Nanobody mutations at the surface of ribosomal protein eL18

An arginine on a helix near the N-terminus of the target, large ribosomal subunit protein eL18, stands out in a site otherwise rich in acidic side chains. The binder is a nanobody, and residues are numbered sequentially along each chain.

Target sequence: MSSKTNPRLNDLIAELKSTSRETDADVWQDIADRLEKPRRTHAEVNLGRIERYAREEETVVVPGKVLGSGALQKNVTVAAVDFSSSAETKIDQVGETVPLEHVLEENPDGANVRVIR

Starting nanobody, the first lead: ELQLVESGGGLVQAGGSLTVSCAASGFTLRYYLVGWSRQAPGKERELVAYILFGGSTYYEDTVKGRFTISRDNAKNTLYLQMNSLKPEDTAMYYCARLKSDPTDEYYWGQGTQVTVSG

Modelled complex:
């Protein structure tokens, strides 16, 4: 169970809101709003769900943590607040894991982003 | 392949100053929670400082006001400027990539020794 005093999460939320305002991309504000809620309500998404909904070569954004159950065969970039060790390993075999901060800086307009929650 | 290479340690007199640095390769420091930990002989490793994506910093109470963390994104390098050094600051200093909970380290380098005499 994560502490409510998570300074990285608070910093990420602030940066999501700032980017949404600068680029008019509502997706970042929506993610920020979700992450402002209690941590127990944040997304916890397994690989099976990503495999089901993602399309090849998309950027998948999870407003929460990615877990390692299931399999992923699609070549996708997965961005999240956190990853379990098994999720990171499995995703990196076929695609790429990145911190949410990476996608925010490199793709601030939110193009070709699919949110999975 | 991830690498963190610390340098700049050495022997310094109490009251003196020293800057240690950490060159990162295999990932871009800018996008990760990064910081410095230290381990004194016979003691547990402890978090010293970290810097957030947005630029805000954290310092452990015993170093606050004396130490300054910074990063140079162009050089992919993390720094720790240490002023007003005390003998109790003597430790191996490690650059670290931290988890979402910054008290949990994810990956760290080999370290650089800082020894404060006097």
């Amino acid at each position: 169970m994560s502490s409510k005093t998570n300074p990285r999460l608070n910093d990420l939320i602030a940066e999501l809101k700032s980017t949404s305002r600068e680029t008019d991309a509502d997706v970042w504000q929506d993610i920020a709003d979700r992450l402002e809620k209690p941590r127990r309500t944040h997304a916890e998404v397994n690989l099976g769900r990503i495999e089901r909904y993602a399309r090849e070569e998309e950027t998948v954004v999870v407003p929460g943590k990615v877990l390692g159950s299931g399999a992923l065969q699609k070549n996708v970039t997965v961005a999240a607040v956190d990853f379990s060790s098994s999720a990171e390993t499995k995703i990196d075999q076929v695609g790429e894991t990145v911190p949410l901060e990476h996608v925010l800086e490199e793709n601030p307009d939110g193009a070709n982003v699919r949110v999975i929650r | 392949e991830l690498q963190l290479v610390e340098s700049g340690g050495g022997l310094v007199q109490a009251g003196g100053s020293l800057t240690v640095s950490c060159a990162a390769s295999g990932f871009t420091l800018r996008y990760y929670l990064v910081g410095w930990s230290r381990q004194a002989p016979g003691k547990e490793r402890e978090l010293v400082a970290y810097i957030l994506f947005g630029g805000s910093t954290y310092y452990e109470d015993t170093v606050k006001g004396r130490f300054t963390i910074s990063r140079d994104n162009a050089k992919n390098t993390l720094y720790l400027q240490m002023n007003s050094l005390k003998p109790e600051d003597t430790a191996m200093y490690y650059c670290a990539r931290l988890k979402s909970d910054p008290t949990d380290e994810y990956y760290w380098g080999q370290g650089t020794q800082v020894t404060v005499s006097g």

Every structure here is computed, and every outcome comes from comparing predicted interfaces rather than from measurement.

Mutant 1. G54D and S100F replace CDR2 Gly54, whose backbone hydrogen-bonds to target Asp11, and CDR3 Ser100, which hydrogen-bonds to target Arg8. The pair is a large predicted loss for binding. No reliable pose emerges. A carboxylate beside target Asp11 may be repelled, but neither mutation is isolated.

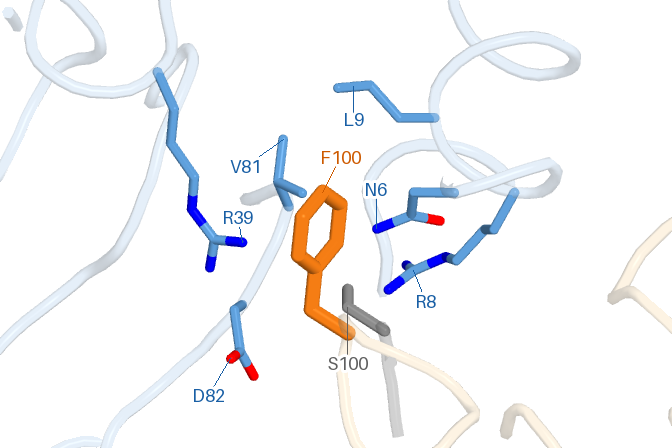
S100F near target Arg8, Val81 and Asp82, with the old side chain gray, the new one orange and target residues blue. The close-ups each come from a single predicted structure, whose polar contacts are dashed; the description keeps to bonds found in a majority of the models.

Mutant 2. Y32H changes a CDR1 tyrosine that rests against target Pro99. This binder is predicted to hold the target far more loosely. Its placement becomes uncertain, perhaps because the smaller, more polar ring covers proline poorly.

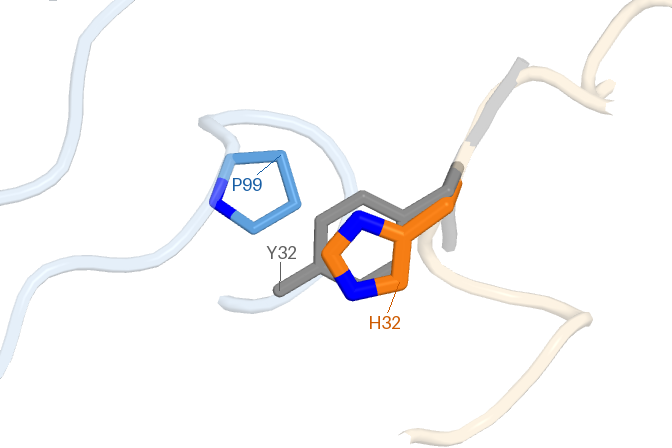
Y32H beside target Pro99, overlaid on the lead's pose.

Mutant 3. L33Y alters a CDR1 leucine touching target Arg8, and G54L replaces the glycine bonded to target Asp11. The model indicates severely impaired binding. It finds no convincing pose; either larger side chain might crowd the target helix.

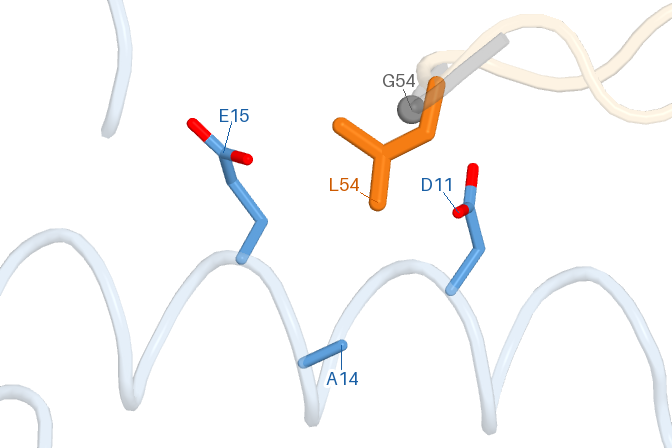
G54L with target Asp11, Ala14 and Glu15.

Mutant 4. F53H changes a CDR2 residue whose ring lies against target Glu15 and Glu101 and whose backbone bonds to Asp11. The sequence is expected to bind with about unchanged tightness, and is not kept. Histidine retains the packing and hydrogen-bonds to target Glu15 and Glu105, possibly offsetting the lost backbone bond.

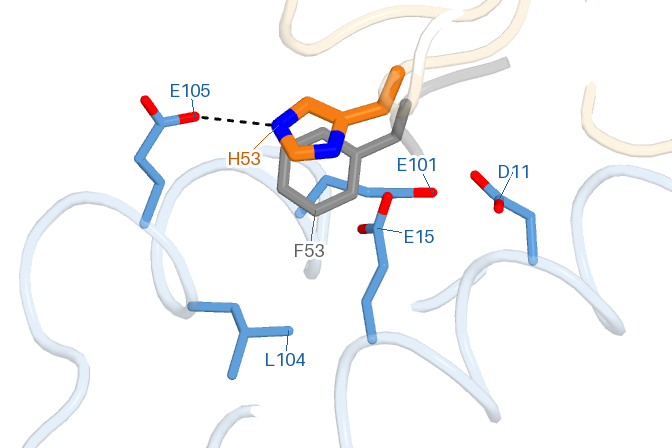
F53H among target Asp11, Glu15, Glu101 and Glu105.

Mutant 5. F53K and G54N replace both CDR2 residues whose backbones bond to target Asp11. Modeling suggests that the pair greatly loosens binding versus the current lead. No dependable pose remains, so adding positive charge near the target's glutamates appears insufficient in this combination.

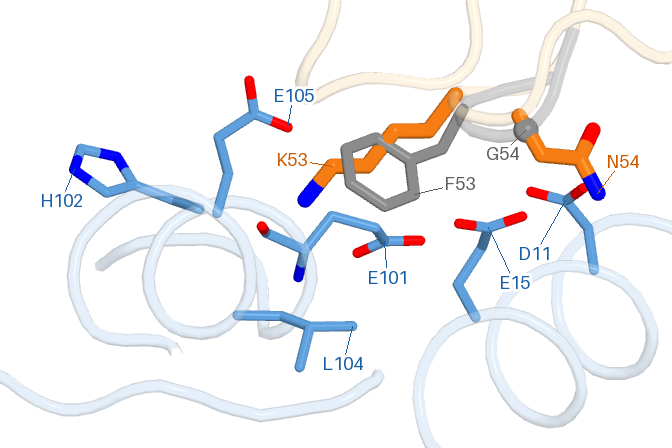
F53K and G54N on the lead's pose, near target Asp11, Glu15 and Glu101.

Mutant 6. G54K and S100M change the hydrogen-bond partners of target Asp11 and Arg8. Together they are a predicted loss for binding. In a shifted pose, Lys54 touches target Glu15, and Met100 meets target Asn6, Arg8, Leu9 and Val81. This packing may not repay the loss of both hydrogen bonds and that of binder Phe53.

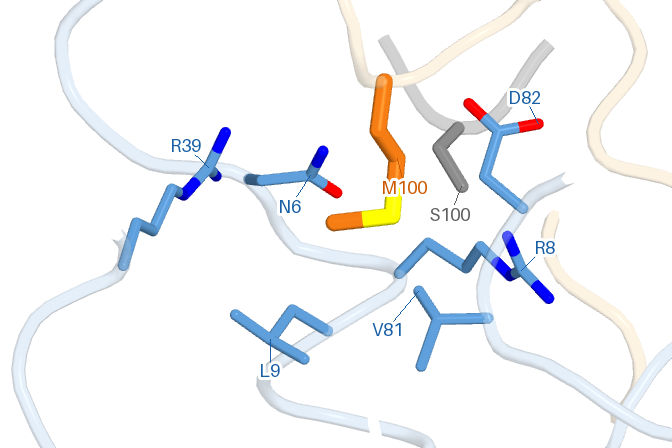
S100M with target Asn6, Arg8, Leu9 and Val81.

Mutant 7. R30K replaces the CDR1 arginine salt-bridged to target Glu105, and G54D the glycine bonded to target Asp11. Computed binding is much looser. The complex is too uncertain to read. Sharing G54D with mutant 1 makes the aspartate a suspect, though it is never tested alone.

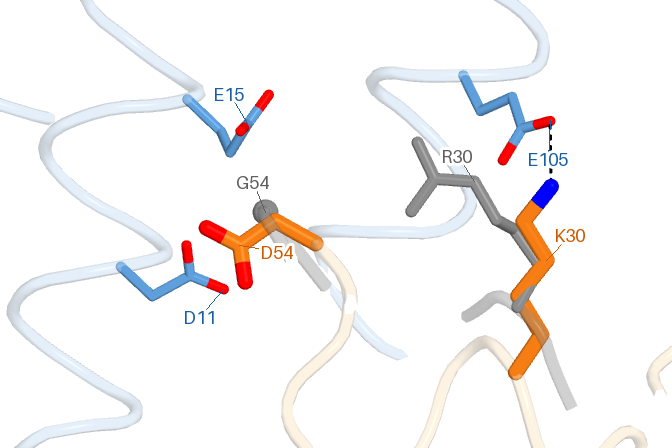
G54D and R30K with target Asp11, Glu15 and Glu105.

Mutant 8. D101Y changes a CDR3 aspartate that has no consistent target contact. The model reports improved binding, and this becomes the current lead. The pose adjusts as Tyr101 settles against target Asn6, Leu9, Arg39, Val81 and Asp82 and hydrogen-bonds to Arg39 and His42. Filling this patch probably outweighs the lost bond between binder Ser100 and target Arg8.

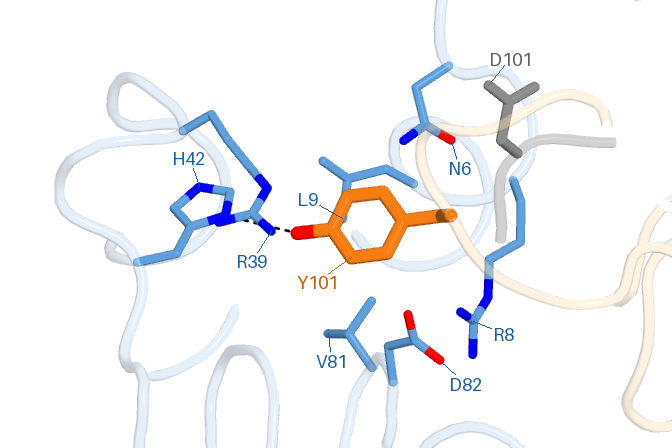
D101Y among target Leu9, Arg39, His42, Val81 and Asp82.

Mutant 9. G54R puts arginine in place of the glycine bonded to target Asp11. The sequence is expected to bind far more loosely. Arg54 forms a salt bridge with target Glu15, but the binder moves and its Tyr31 loses target Glu101, Glu105 and Glu106. That disruption of CDR1 may cost more than the bridge provides.

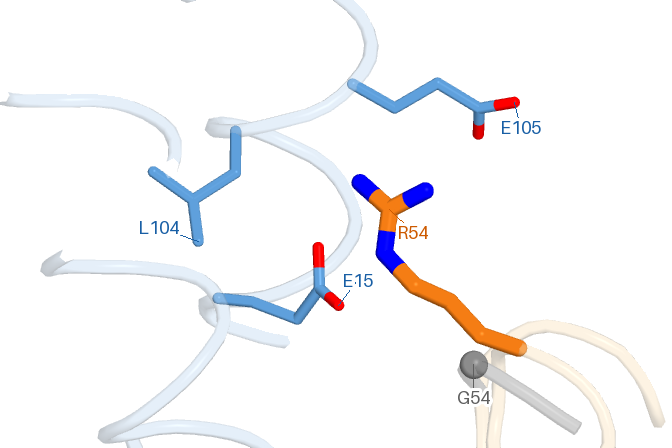
G54R near target Glu15, Leu104 and Glu105, with the old binder overlaid on the new pose.

Mutant 10. G54R and Y101G replace the glycine at target Asp11 and the tyrosine bonded to target Arg39 and His42. Modeling suggests sharply loosened binding versus the current lead. No credible pose results. G54R is already unfavorable alone, so the cost of removing the ring cannot be separated.

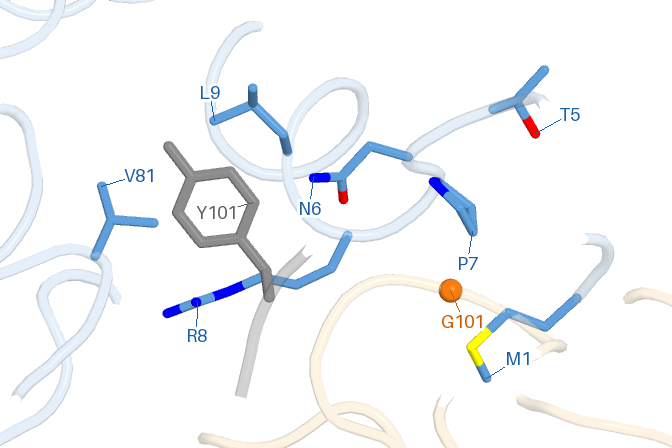
Y101G on the lead's pose, near target Asn6, Leu9 and Val81.

Mutant 11. P102L replaces a CDR3 proline that only grazes target Asn6 and Arg39. It is a large predicted loss for binding. Leu102 contacts target Val81 and Asp82 and bonds through its backbone to Arg39, while binder Tyr50 and Leu52 leave target Pro7. Freeing the proline's backbone may reposition the binder unfavorably in this background.

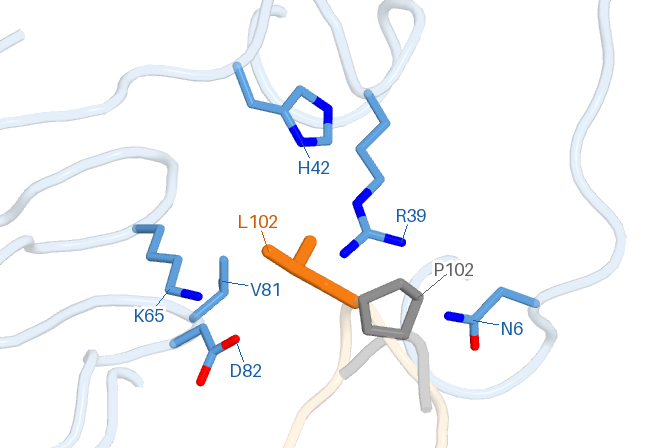
P102L with target Asn6, Arg39, Val81 and Asp82.

Mutant 12. Y101F removes the hydroxyl from the tyrosine bonded to target Arg39 and His42. This binder is predicted to hold the target more loosely. The ring keeps most of its packing but loses both hydrogen bonds, suggesting that the polar tip contributes.

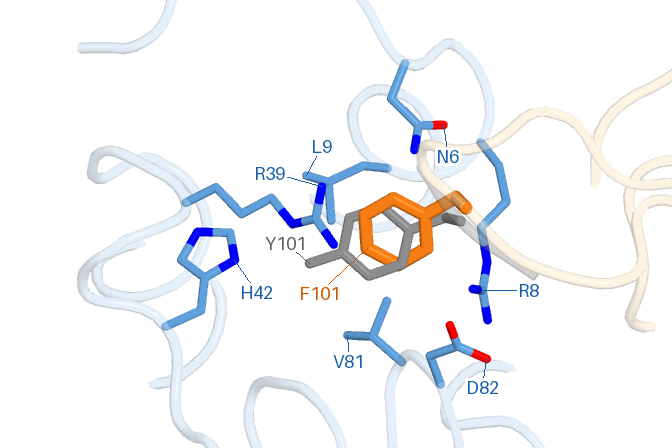
Y101F with target Leu9, Arg39, His42 and Val81.

Mutant 13. F53Y adds a hydroxyl to the ring lying against target Glu15, Glu101 and Glu105. The model shows heavily impaired binding. No pose is trustworthy. Since histidine is tolerated in the starting design, extra length seems a likelier cause than polarity.

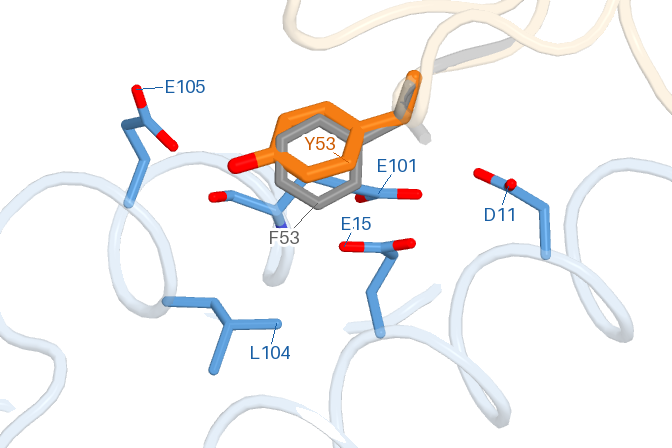
F53Y on the lead's pose, among target Glu15, Glu101, Leu104 and Glu105.

Mutant 14. G54R and P102L together replace the glycine bonded to target Asp11 and the proline skimming target Asn6 and Arg39. The sequence is expected to bind more tightly, and both mutations join the current lead. In a shifted pose, Arg54 bridges target Glu15 and Glu105 and hydrogen-bonds to Thr19, while Leu102 makes the same contacts as in mutant 11. Binder Tyr50 gains target Arg8 and Asp11, and binder Phe53 reaches target Leu104. Each mutation alone is strongly unfavorable, so they probably support a pose that neither can sustain separately.

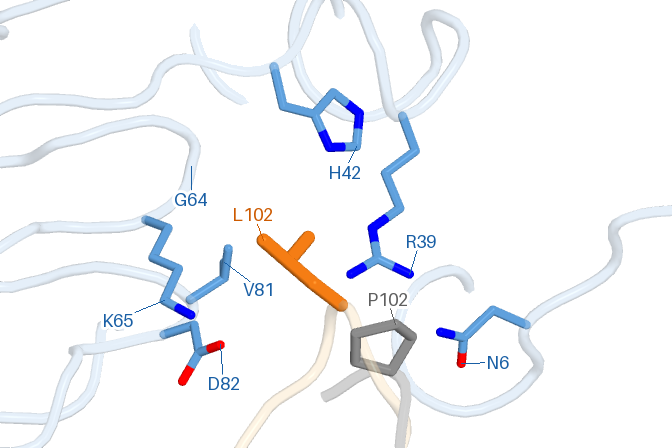
P102L among target Arg39, Lys65, Val81 and Asp82.

Mutant 15. Y101D reverts a tyrosine that now nestles among target Arg8, Leu9, Leu12, Val81 and Glu101, hydrogen-bonding to that glutamate and, through its backbone, to Asn6 and Val81. The modeled complex suggests greatly loosened binding versus the current lead. Aspartate merely brushes target Asn6 and Arg39, and the pose changes. A short, charged side chain seems ill suited to this partly hydrophobic pocket.

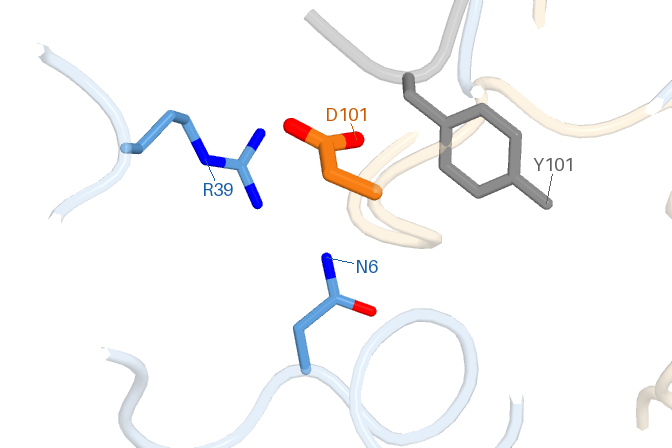
Y101D near target Asn6 and Arg39, with the old binder overlaid on the new pose.

Mutant 16. R54K changes the arginine bridging target Glu15 and Glu105, and Y101N the ring beside target Leu9 and Leu12. The pair is a major computed loss for binding. The binder has no clear placement. Shorter reach at either position could be responsible.

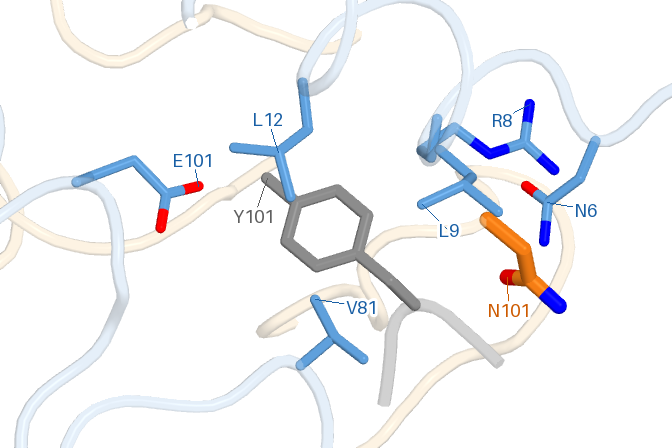
Y101N on the lead's pose, with target Leu9, Leu12, Val81 and Glu101.

Mutant 17. D104S replaces a CDR3 aspartate salt-bridged to target Arg8. Predicted binding is far looser. Serine hydrogen-bonds to target Asn6 instead, and binder Arg54 loses its bridge to target Glu105. One neutral bond apparently cannot replace two charge pairs.

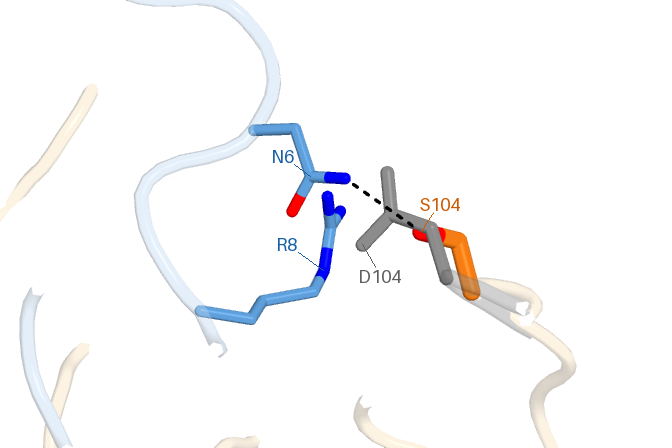
D104S with target Asn6 and Arg8.

Mutant 18. L29F enlarges a CDR1 leucine with no lasting target contact. The model reports improved binding, and the mutation joins the current lead. Phe29 also stays off the target, but binder Tyr31 gains target Glu101 and binder Leu52 gains target Glu15. Direct contacts do not explain the result; the ring may support the loops from within.

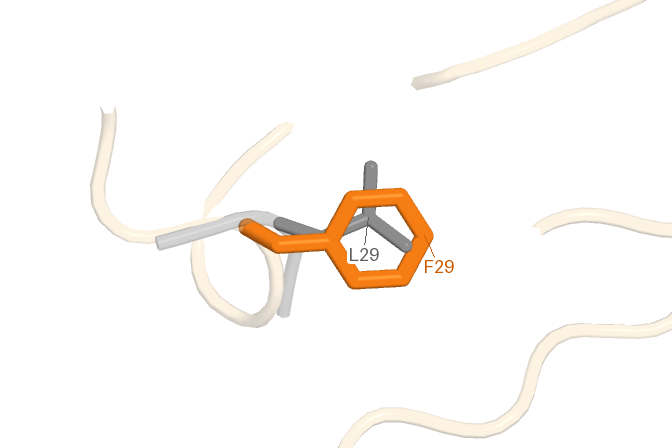
L29F, with no target residue close enough to draw.

Mutant 19. Y32V and F53N replace the rings that cover target Pro99 and target Glu15, Glu101, Leu104 and Glu105, respectively. Modeling suggests much looser binding than the current lead. No firm pose survives, plausibly through lost aromatic packing, though the two effects are not separated.

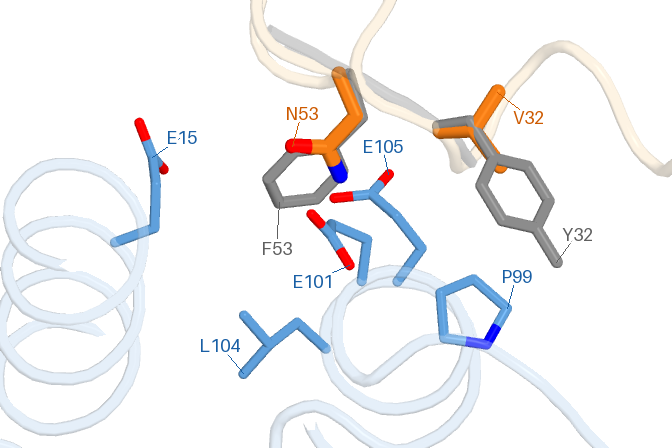
F53N and Y32V on the lead's pose, near target Glu15, Pro99 and Leu104.

The best design overall is mutant 18, which carries L29F, G54R, D101Y and P102L. It is predicted to bind far better than the start, with a confidently modeled interface.

Final sequence: ELQLVESGGGLVQAGGSLTVSCAASGFTFRYYLVGWSRQAPGKERELVAYILFRGSTYYEDTVKGRFTISRDNAKNTLYLQMNSLKPEDTAMYYCARLKSYLTDEYYWGQGTQVTVSG

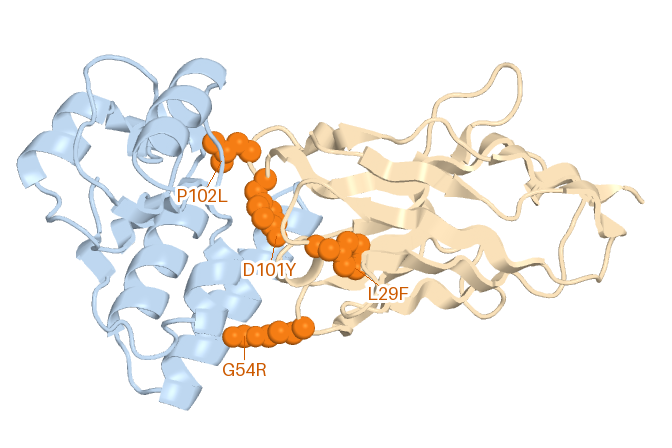
The final complex, with the target pale blue, the binder pale orange and side chains that differ from the start as orange spheres.

The predictions favor a tyrosine at binder position 101, with its ring against target Leu9, Leu12 and Val81 and its hydroxyl available for hydrogen bonding. They also favor an acidic residue at binder position 104 to pair with target Arg8, which binder Leu33, Leu47, Tyr50 and Tyr106 surround. Across the target's acidic helices, the preferred binder combines rings at Tyr31, Tyr32 and Phe53 with salt bridges from Arg30 and Arg54. Binder Arg54 and Leu102 help only as a pair, and Phe29 appears to help indirectly.

The models disfavor shrinking binder Tyr101 or removing its hydroxyl, neutralizing Asp104, extending Phe53 to tyrosine, and exchanging Tyr32 for histidine. Every mutant that replaces binder Gly54 while keeping Pro102 fares worse, so changes to CDR2 and CDR3 are best judged together.